# Designing a minibinder against a Psychroflexus HIRAN domain-containing protein

The target was a HIRAN domain-containing protein from Psychroflexus.

Target sequence: MNSSCTAISPNASTMKTVTYEICDPSLFNQAASSINTKHQLHFSAALIKSDQSDYFTQHQTQPRMGSFVSLIYHNNHIKVVNETNTCLGYLPEKFLYLKDYLKLKIEFVGMITYQNNNDLMVDIMPL

Starting minibinder sequence: MDESFLELLKEEFARSFRRFRREMRYYFRKYVKKAGDPELTRRYKRIYRRWGKRFYARFKRFGMKEAAEEAEEVLEEIEELQ

Predicted structure:
Amino acid sequence: MNSSCTAISPNASTMKTVTYEICDPSLFNQAASSINTKHQLHFSAALIKSDQSDYFTQHQTQPRMGSFVSLIYHNNHIKVVNETNTCLGYLPEKFLYLKDYLKLKIEFVGMITYQNNNDLMVDIMPL
Amino acid sequence: MDESFLELLKEEFARSFRRFRREMRYYFRKYVKKAGDPELTRRYKRIYRRWGKRFYARFKRFGMKEAAEEAEEVLEEIEELQ
């Protein structure tokens, strides 16, 4: 259930960062001081609704491991999309603190690190 | 933007870039090259080139000259991936 397995980058590794877990200051856009220096900007997460995504509906399979992803804030959710902006699923709600970073034009990118028909995991970092 | 926050962001961008550079080779070898699919290889190189250019532009915008030079080196490395 840990559906948690994320624009200043730590040393990135080819492996996931230390944790899959995160915190959220939901009101950053109204006050710049709400950005929390303890936010994880490098993380791994399992996607929500990846088996109901536009991609899965269209292809009847998940994208290959190693496929690139990026994040888009839309309608109070963080969407995970591929290089053609096709939705692959959503980040868990605990990652909503990222909306403040996305609104500041800090981009987040990553790769699929695990897939099967029902599930996707991604490894995310700020760009 | 607050100056202390700006410096924090610069540090995070530099850390993300170092991770990006290391992961470029790791994910390529482990997932992309292992799949043996030339189309995936071309897509990987195209996407990584685009992201490398975004790191470069970000570093230039924030006045991070050494990081920008490193991003140019990574762009050259991406062209050599097989």
């Amino acid at each position: 259930m840990n559906s948690s397995c994320t624009a200043i980058s730590p040393n990135a590794s080819t492996m996931k960062t230390v944790t899959y877990e995160i915190c959220d200051p939901s009101l950053f856009n109204q006050a710049a001081s709400s950005i929390n220096t303890k936010h994880q900007l490098h993380f791994s997460a399992a996607l929500i609704k990846s088996d109901q995504s536009d991609y899965f509906t269209q292809h009847q399979t998940q994208p290959r491991m190693g496929s690139f992803v990026s994040l888009i804030y839309h309608n109070n959710h963080i969407k995970v999309v591929n290089e053609t902006n096709t939705c692959l699923g959503y980040l868990p709600e605990k990652f909503l603190y990222l909306k403040d970073y996305l609104k500041l034009k800090i981009e987040f990118v990553g790769m699929i690190t695990y897939q099967n028909n029902n599930d996707l995991m991604v490894d995310i970092m700020p760009l | 933007m607050d100056e202390s926050f700006l410096e924090l962001l610069k540090e995070e961008f530099a850390r993300s870039f170092r991770r990006f550079r290391r992961e470029m080779r790791y994910y390529f070898r482990k997932y992309v090259k292992k799949a043996g699919d030339p189309e995936l290889t071309r897509r990987y190189k195209r996407i990584y080139r685009r992201w490398g250019k975004r790191f470069y532009a970000r570093f230039k915008r924030f006045g991070m000259k050494e990081a920008a030079e490193e991003a140019e080196e990574v762009l050259e490395e991406i062209e050599e991936l097989q």

Nothing was measured: all structures and effects on binding were model predictions.

## 1. Glutamate 23 to tyrosine, arginine 43 to leucine

Changing binder glutamate 23 to tyrosine and arginine 43 to leucine was predicted to impair binding relative to the starting design, which remained the template for further mutations. The candidate had no reliable pose. It removed a likely repulsion between Glu23 and target Asp123, but also the salt bridge from Arg43 to target Glu83, and the two effects could not be separated.

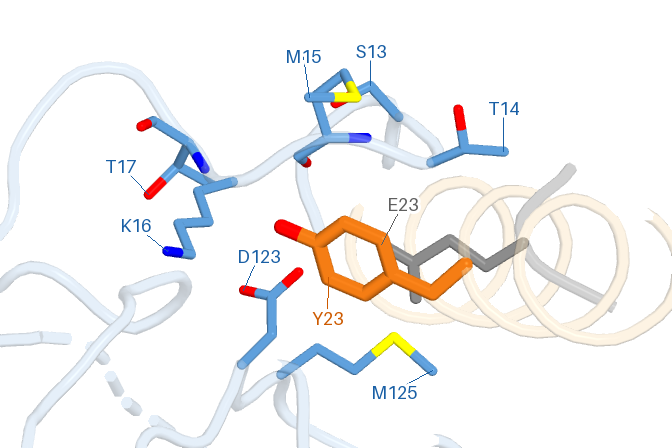
Glutamate 23 to tyrosine near target Asp123 and Met125, with the old side chain gray, the new one orange and target residues blue. Only one of the repeated predictions is pictured each time, with dashes for its possible hydrogen bonds; only those that persist from model to model count as bonds in the text.

## 2. Phenylalanine 13 to leucine

The predicted effect of phenylalanine 13 to leucine, in the binder's first helix, was negative. The ring had rested against target Ile106 and Leu127, and the candidate could not be placed with confidence. Leucine, though hydrophobic, may have covered this patch less fully.

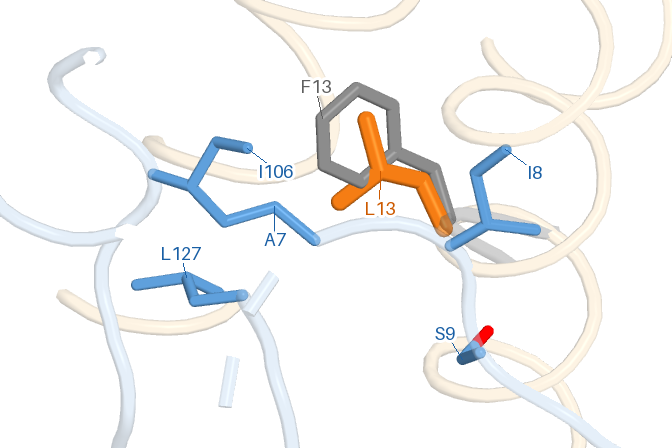
Phenylalanine 13 to leucine beside target Ile106 and Leu127.

## 3. Leucine 9 to arginine, phenylalanine 13 to tryptophan

Together, leucine 9 to arginine and phenylalanine 13 to tryptophan left predicted binding about unchanged, and neither was kept. Both original residues had touched target Ile106. In the candidate's different pose, Arg9 lay against target Phe28 and Trp13 had no consistent partner, so a similar outcome did not mean an equivalent interface.

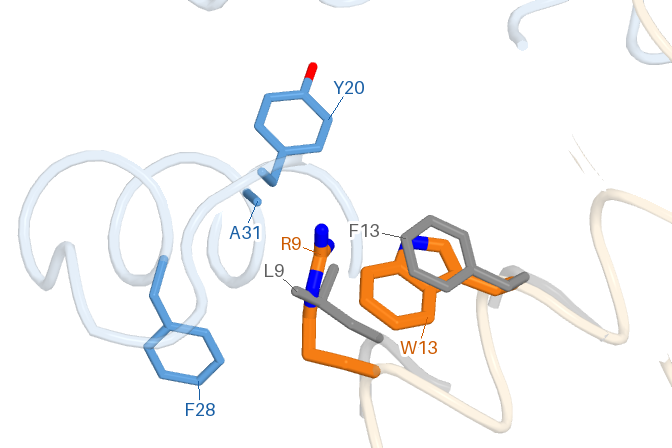
Leucine 9 to arginine and phenylalanine 13 to tryptophan, with target Tyr20, Phe28 and Ala31.

## 4. Glutamate 7 to lysine, glutamate 23 to arginine

Mutating glutamate 7 to lysine and glutamate 23 to arginine was predicted to destabilize the complex. Glu7 had made no lasting target contact, while Arg23 could in principle have paired with target Asp123. No dependable pose emerged, however, and the contacts did not explain why.

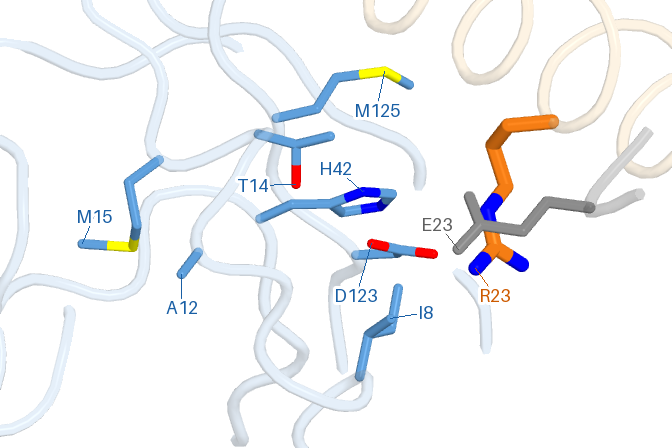
Glutamate 23 to arginine near target Asp123 and Met125.

## 5. Glutamate 12 to proline

Glutamate 12 to proline was predicted to impair binding. Glu12 had leaned on target Leu41, and the candidate's placement was uncertain. Proline lacks the backbone amide hydrogen that a helix needs, so it may have distorted the first helix where it met the target.

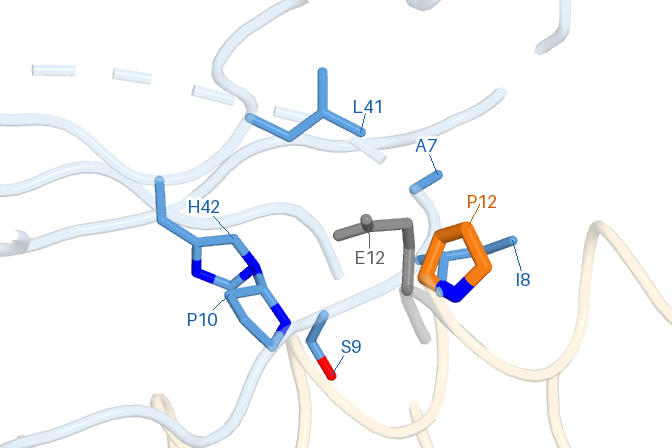
Glutamate 12 to proline beside target Leu41 and His42.

## 6. Phenylalanine 13 to methionine, arginine 15 to histidine

For phenylalanine 13 to methionine with arginine 15 to histidine, the predicted effect was negative, and no convincing pose was found. Arg15 had only grazed target His42. Losing the ring against target Ile106 and Leu127 was a plausible cause, as in candidate 2, but the pairing left this unproven.

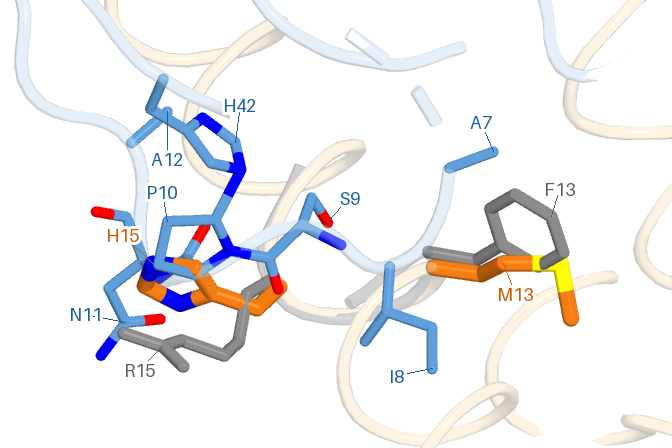
Phenylalanine 13 to methionine and arginine 15 to histidine, with target Ile8 and His42.

## 7. Arginine 15 to methionine, arginine 54 to tyrosine

The combination of arginine 15 to methionine and arginine 54 to tyrosine was predicted to destabilize the complex. Arg54, in the second helix, had touched target Leu127 and formed a salt bridge with target Glu107, which neutral tyrosine could not replace. Without a reliable pose, that loss could not be weighed against the change at the more peripheral position 15.

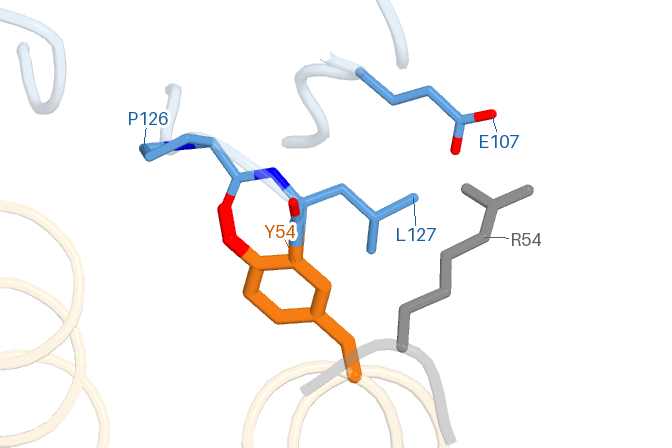
Arginine 54 to tyrosine near target Glu107 and Leu127.

## 8. Leucine 8 to tryptophan

Leucine 8 to tryptophan was predicted to stabilize the complex greatly, and this candidate became the template. Leucine had touched target Thr37, whereas tryptophan reached target Lys38, Leu41 and Tyr101 in a shifted pose. Its broad double ring probably suited this mix of aliphatic and aromatic surfaces.

Elsewhere, binder Ser4 gained a hydrogen bond to target Lys38, and Glu23 and Tyr27 met target Met111 and Met65, respectively. Binder Phe5 lost touch with target Leu104, and Glu12 with target Leu41.

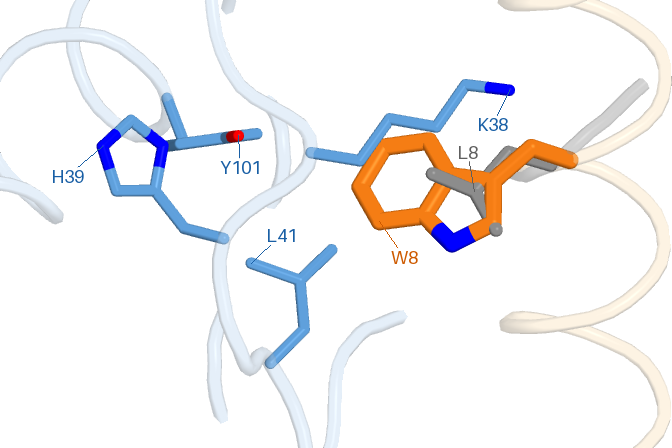
Leucine 8 to tryptophan among target Lys38, His39, Leu41 and Tyr101.

## 9. Leucine 9 to valine

Against the new template, leucine 9 to valine had a strongly negative predicted effect. Leu9 had spanned target Phe28 and Ile106, and the candidate lacked a trustworthy pose. Valine is shorter and less favorable in helices, and either property could have mattered.

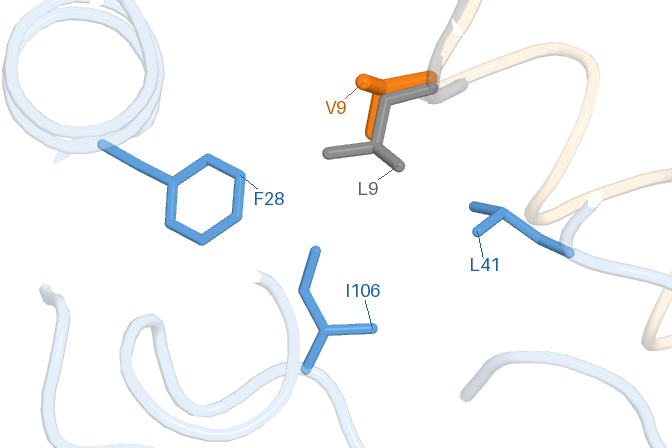
Leucine 9 to valine near target Phe28, Leu41 and Ile106.

## 10. Leucine 6 to valine

With leucine 6 to valine, the predicted effect was neutral, and the template was retained. Leu6 had lacked a regular partner in that comparison, while Val6 touched target Phe28. Binder Glu12, Ser16 and Arg19 also gained contacts with target His42. Additional contacts thus did not guarantee better predicted binding.

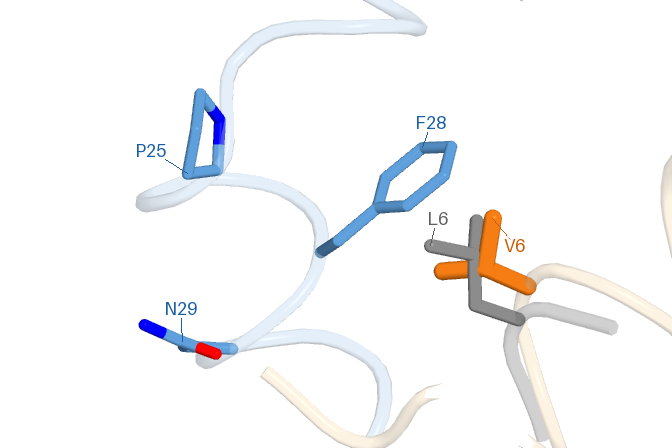
Leucine 6 to valine beside target Pro25, Phe28 and Asn29.

## 11. Arginine 15 to lysine, serine 16 to glycine

Arginine 15 to lysine together with serine 16 to glycine was predicted to improve binding, and both were carried into the template. Lys15 kept arginine's contact with target His42. Ser16 had touched target Met125 and Pro126 and hydrogen-bonded to the latter's backbone, whereas Gly16 only brushed these residues and His42.

Binder Glu12, Trp51 and Phe55 gained contacts with target Leu41, Ser70 and Val109, respectively, although Ser4, Glu23 and Arg54 each lost one. Smaller residues may have let the helices settle more comfortably, but neither mutation could be credited alone.

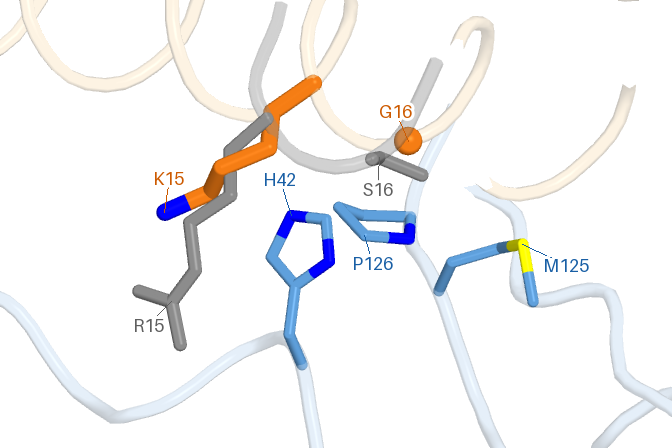
Arginine 15 to lysine and serine 16 to glycine near target His42, Met125 and Pro126.

## 12. Phenylalanine 55 to methionine

In the second helix, phenylalanine 55 to methionine was predicted to impair binding severely. The ring had covered target Val109 and Leu127, but methionine reached only Leu127. The pose shifted, and despite new contacts from binder Phe5 and Phe13, Trp8 lost target Tyr101, Trp51 lost target Ser70, and Arg58 lost its hydrogen bond to the target Lys105 backbone. A rigid ring may have helped hold the whole binder in register.

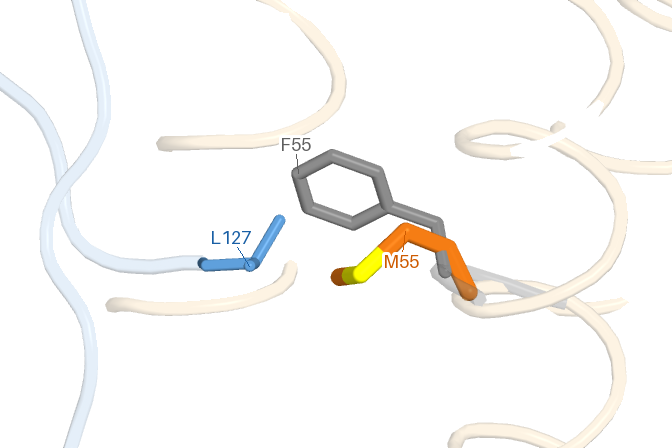
Phenylalanine 55 to methionine beside target Leu127.

## 13. Tyrosine 27 to phenylalanine

Tyrosine 27 to phenylalanine, which removed only a hydroxyl, was predicted to destabilize the complex substantially. Both rings lay against target Met65, Gly66 and Met111, so local contacts did not explain the result. Farther away, binder Arg54 and Arg58 gained packing, but the Trp51 contact with target Ser70, the Phe55 contact with target Val109 and the Arg58 bond to target Lys105 disappeared.

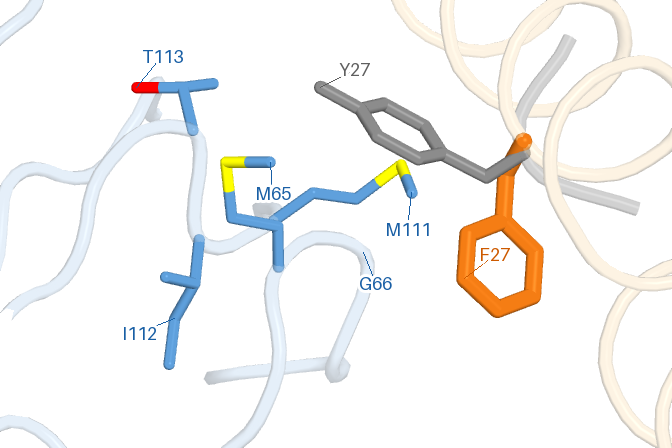
Tyrosine 27 to phenylalanine against target Met65, Gly66 and Met111.

## 14. Arginine 58 to lysine

The predicted effect of arginine 58 to lysine was negative despite the conserved charge. Arginine had packed against target Leu127 and hydrogen-bonded to the backbones of both Leu127 and Lys105. Lysine kept only the Leu127 bond, suggesting that arginine's forked guanidinium group was needed to bridge the two. Binder Arg54 reached target Leu127, but Arg43 lost its salt bridge to target Glu83.

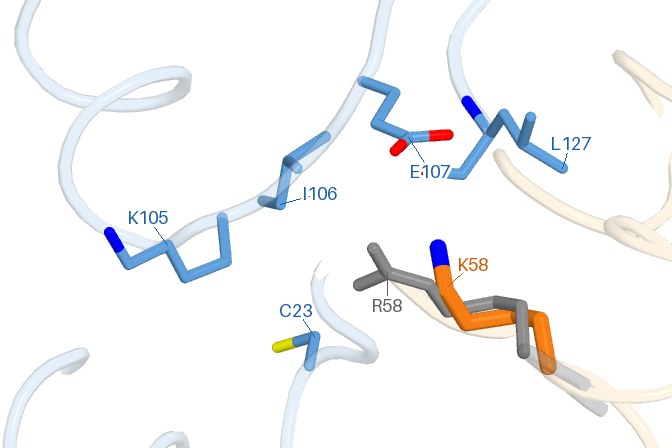
Arginine 58 to lysine near target Lys105 and Leu127.

## 15. Phenylalanine 13 to leucine

On the current template, phenylalanine 13 to leucine was again predicted to impair binding. This time a pose was available: leucine kept target Pro126 and Leu127 but lost Ile106, supporting the idea that it covered too little of the patch. Binder Phe55 also lost target Val109, while Glu23 and Arg54 each regained a contact.

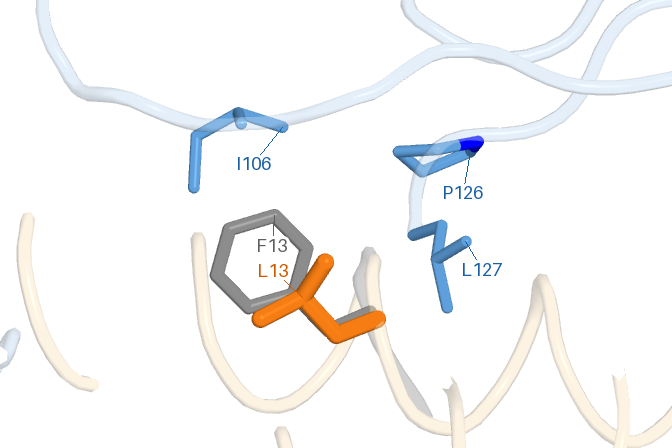
Phenylalanine 13 to leucine with target Ile106, Pro126 and Leu127.

## 16. Tryptophan 8 to tyrosine

Changing tryptophan 8 to tyrosine was predicted to destabilize the complex markedly. Tyrosine kept target Leu41 and hydrogen-bonded to the target His39 backbone, but lost Lys38 and Tyr101. The pose moved, and the binder's salt bridge to target Glu83 passed from Arg43 to Arg50. The new hydrogen bond apparently could not replace the larger ring's packing.

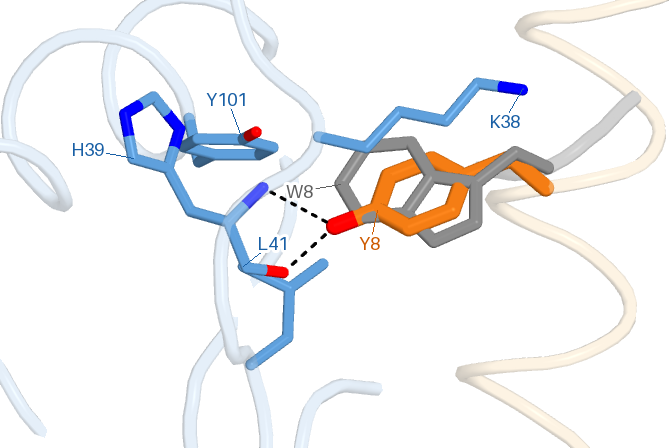
Tryptophan 8 to tyrosine among target Lys38, His39, Leu41 and Tyr101.

## 17. Glutamate 23 to leucine

Glutamate 23 to leucine made little difference to predicted binding and was not adopted. Leucine still touched target Asp123, removed the like-charge pairing and added contact with target Met111. The repulsion may therefore have been mild, perhaps because binder Arg19 already paired with Asp123.

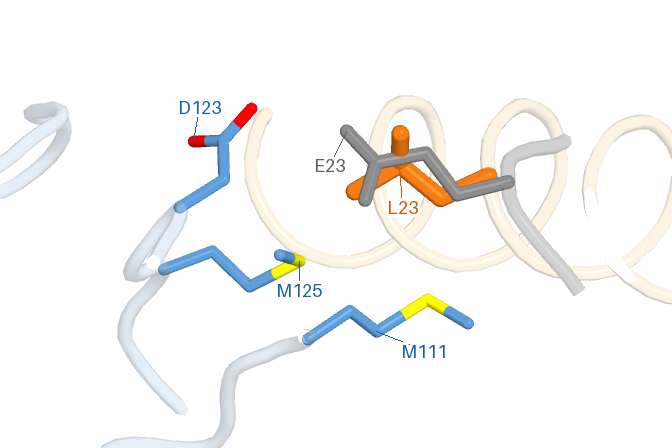
Glutamate 23 to leucine near target Met111, Asp123 and Met125.

## 18. Tryptophan 8 to aspartate

For tryptophan 8 to aspartate, the predicted effect was strongly negative, and the candidate had no dependable pose. A short, charged side chain probably could not replace the ring's packing against target Lys38, Leu41 and Tyr101.

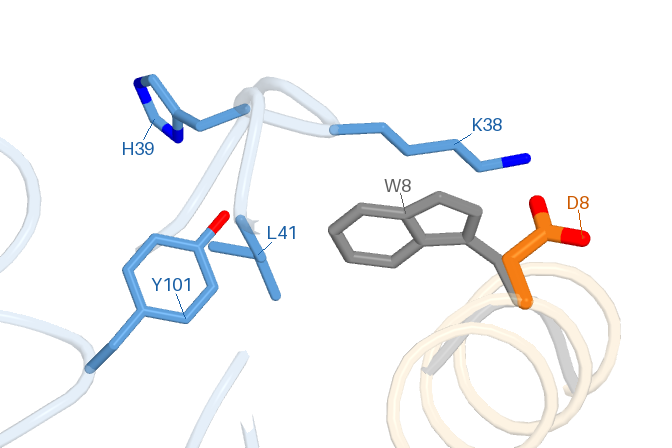
Tryptophan 8 to aspartate with target Lys38, His39, Leu41 and Tyr101.

## What the target wanted from a binder

The best design overall was candidate 11, carrying leucine 8 to tryptophan, arginine 15 to lysine and serine 16 to glycine. Its interface was confidently modelled, and it was predicted to bind far better than the start.

Final sequence: MDESFLEWLKEEFAKGFRRFRREMRYYFRKYVKKAGDPELTRRYKRIYRRWGKRFYARFKRFGMKEAAEEAEEVLEEIEELQ

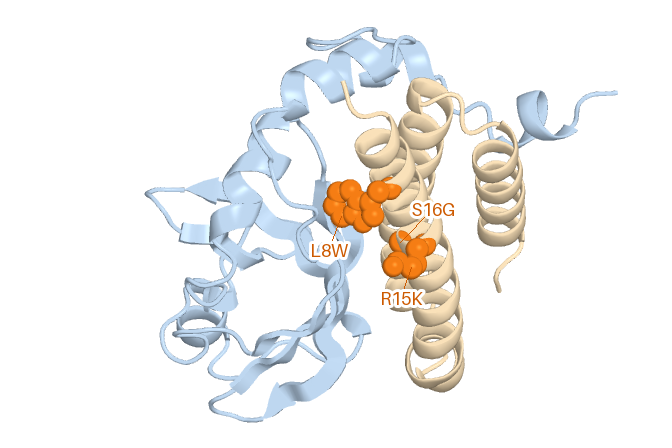
The final complex, with the target pale blue, the binder pale orange and side chains differing from the start as orange spheres.

On the first helix, the predictions favored tryptophan at position 8 against target Lys38, Leu41 and Tyr101, leucine at 9 against target Phe28 and Ile106, and phenylalanine at 13 against target Ile106, Pro126 and Leu127. They also favored tyrosine at 27 near target Met65 and Met111, and Lys15 with Gly16 as a pair.

On the second helix, they favored phenylalanine at 55 over target Val109 and Leu127, and arginine at 58 to bridge the target backbone. Binder Trp51 and the salt bridges from Arg19 and Arg43 also contributed contacts, but were never tested individually.

Positions 6 and 23 tolerated valine and leucine, respectively, without gain. The predictions argued against proline at 12 and against smaller side chains at 8, 9, 13 and 55, and they disfavored even conservative replacements of Tyr27 and Arg58.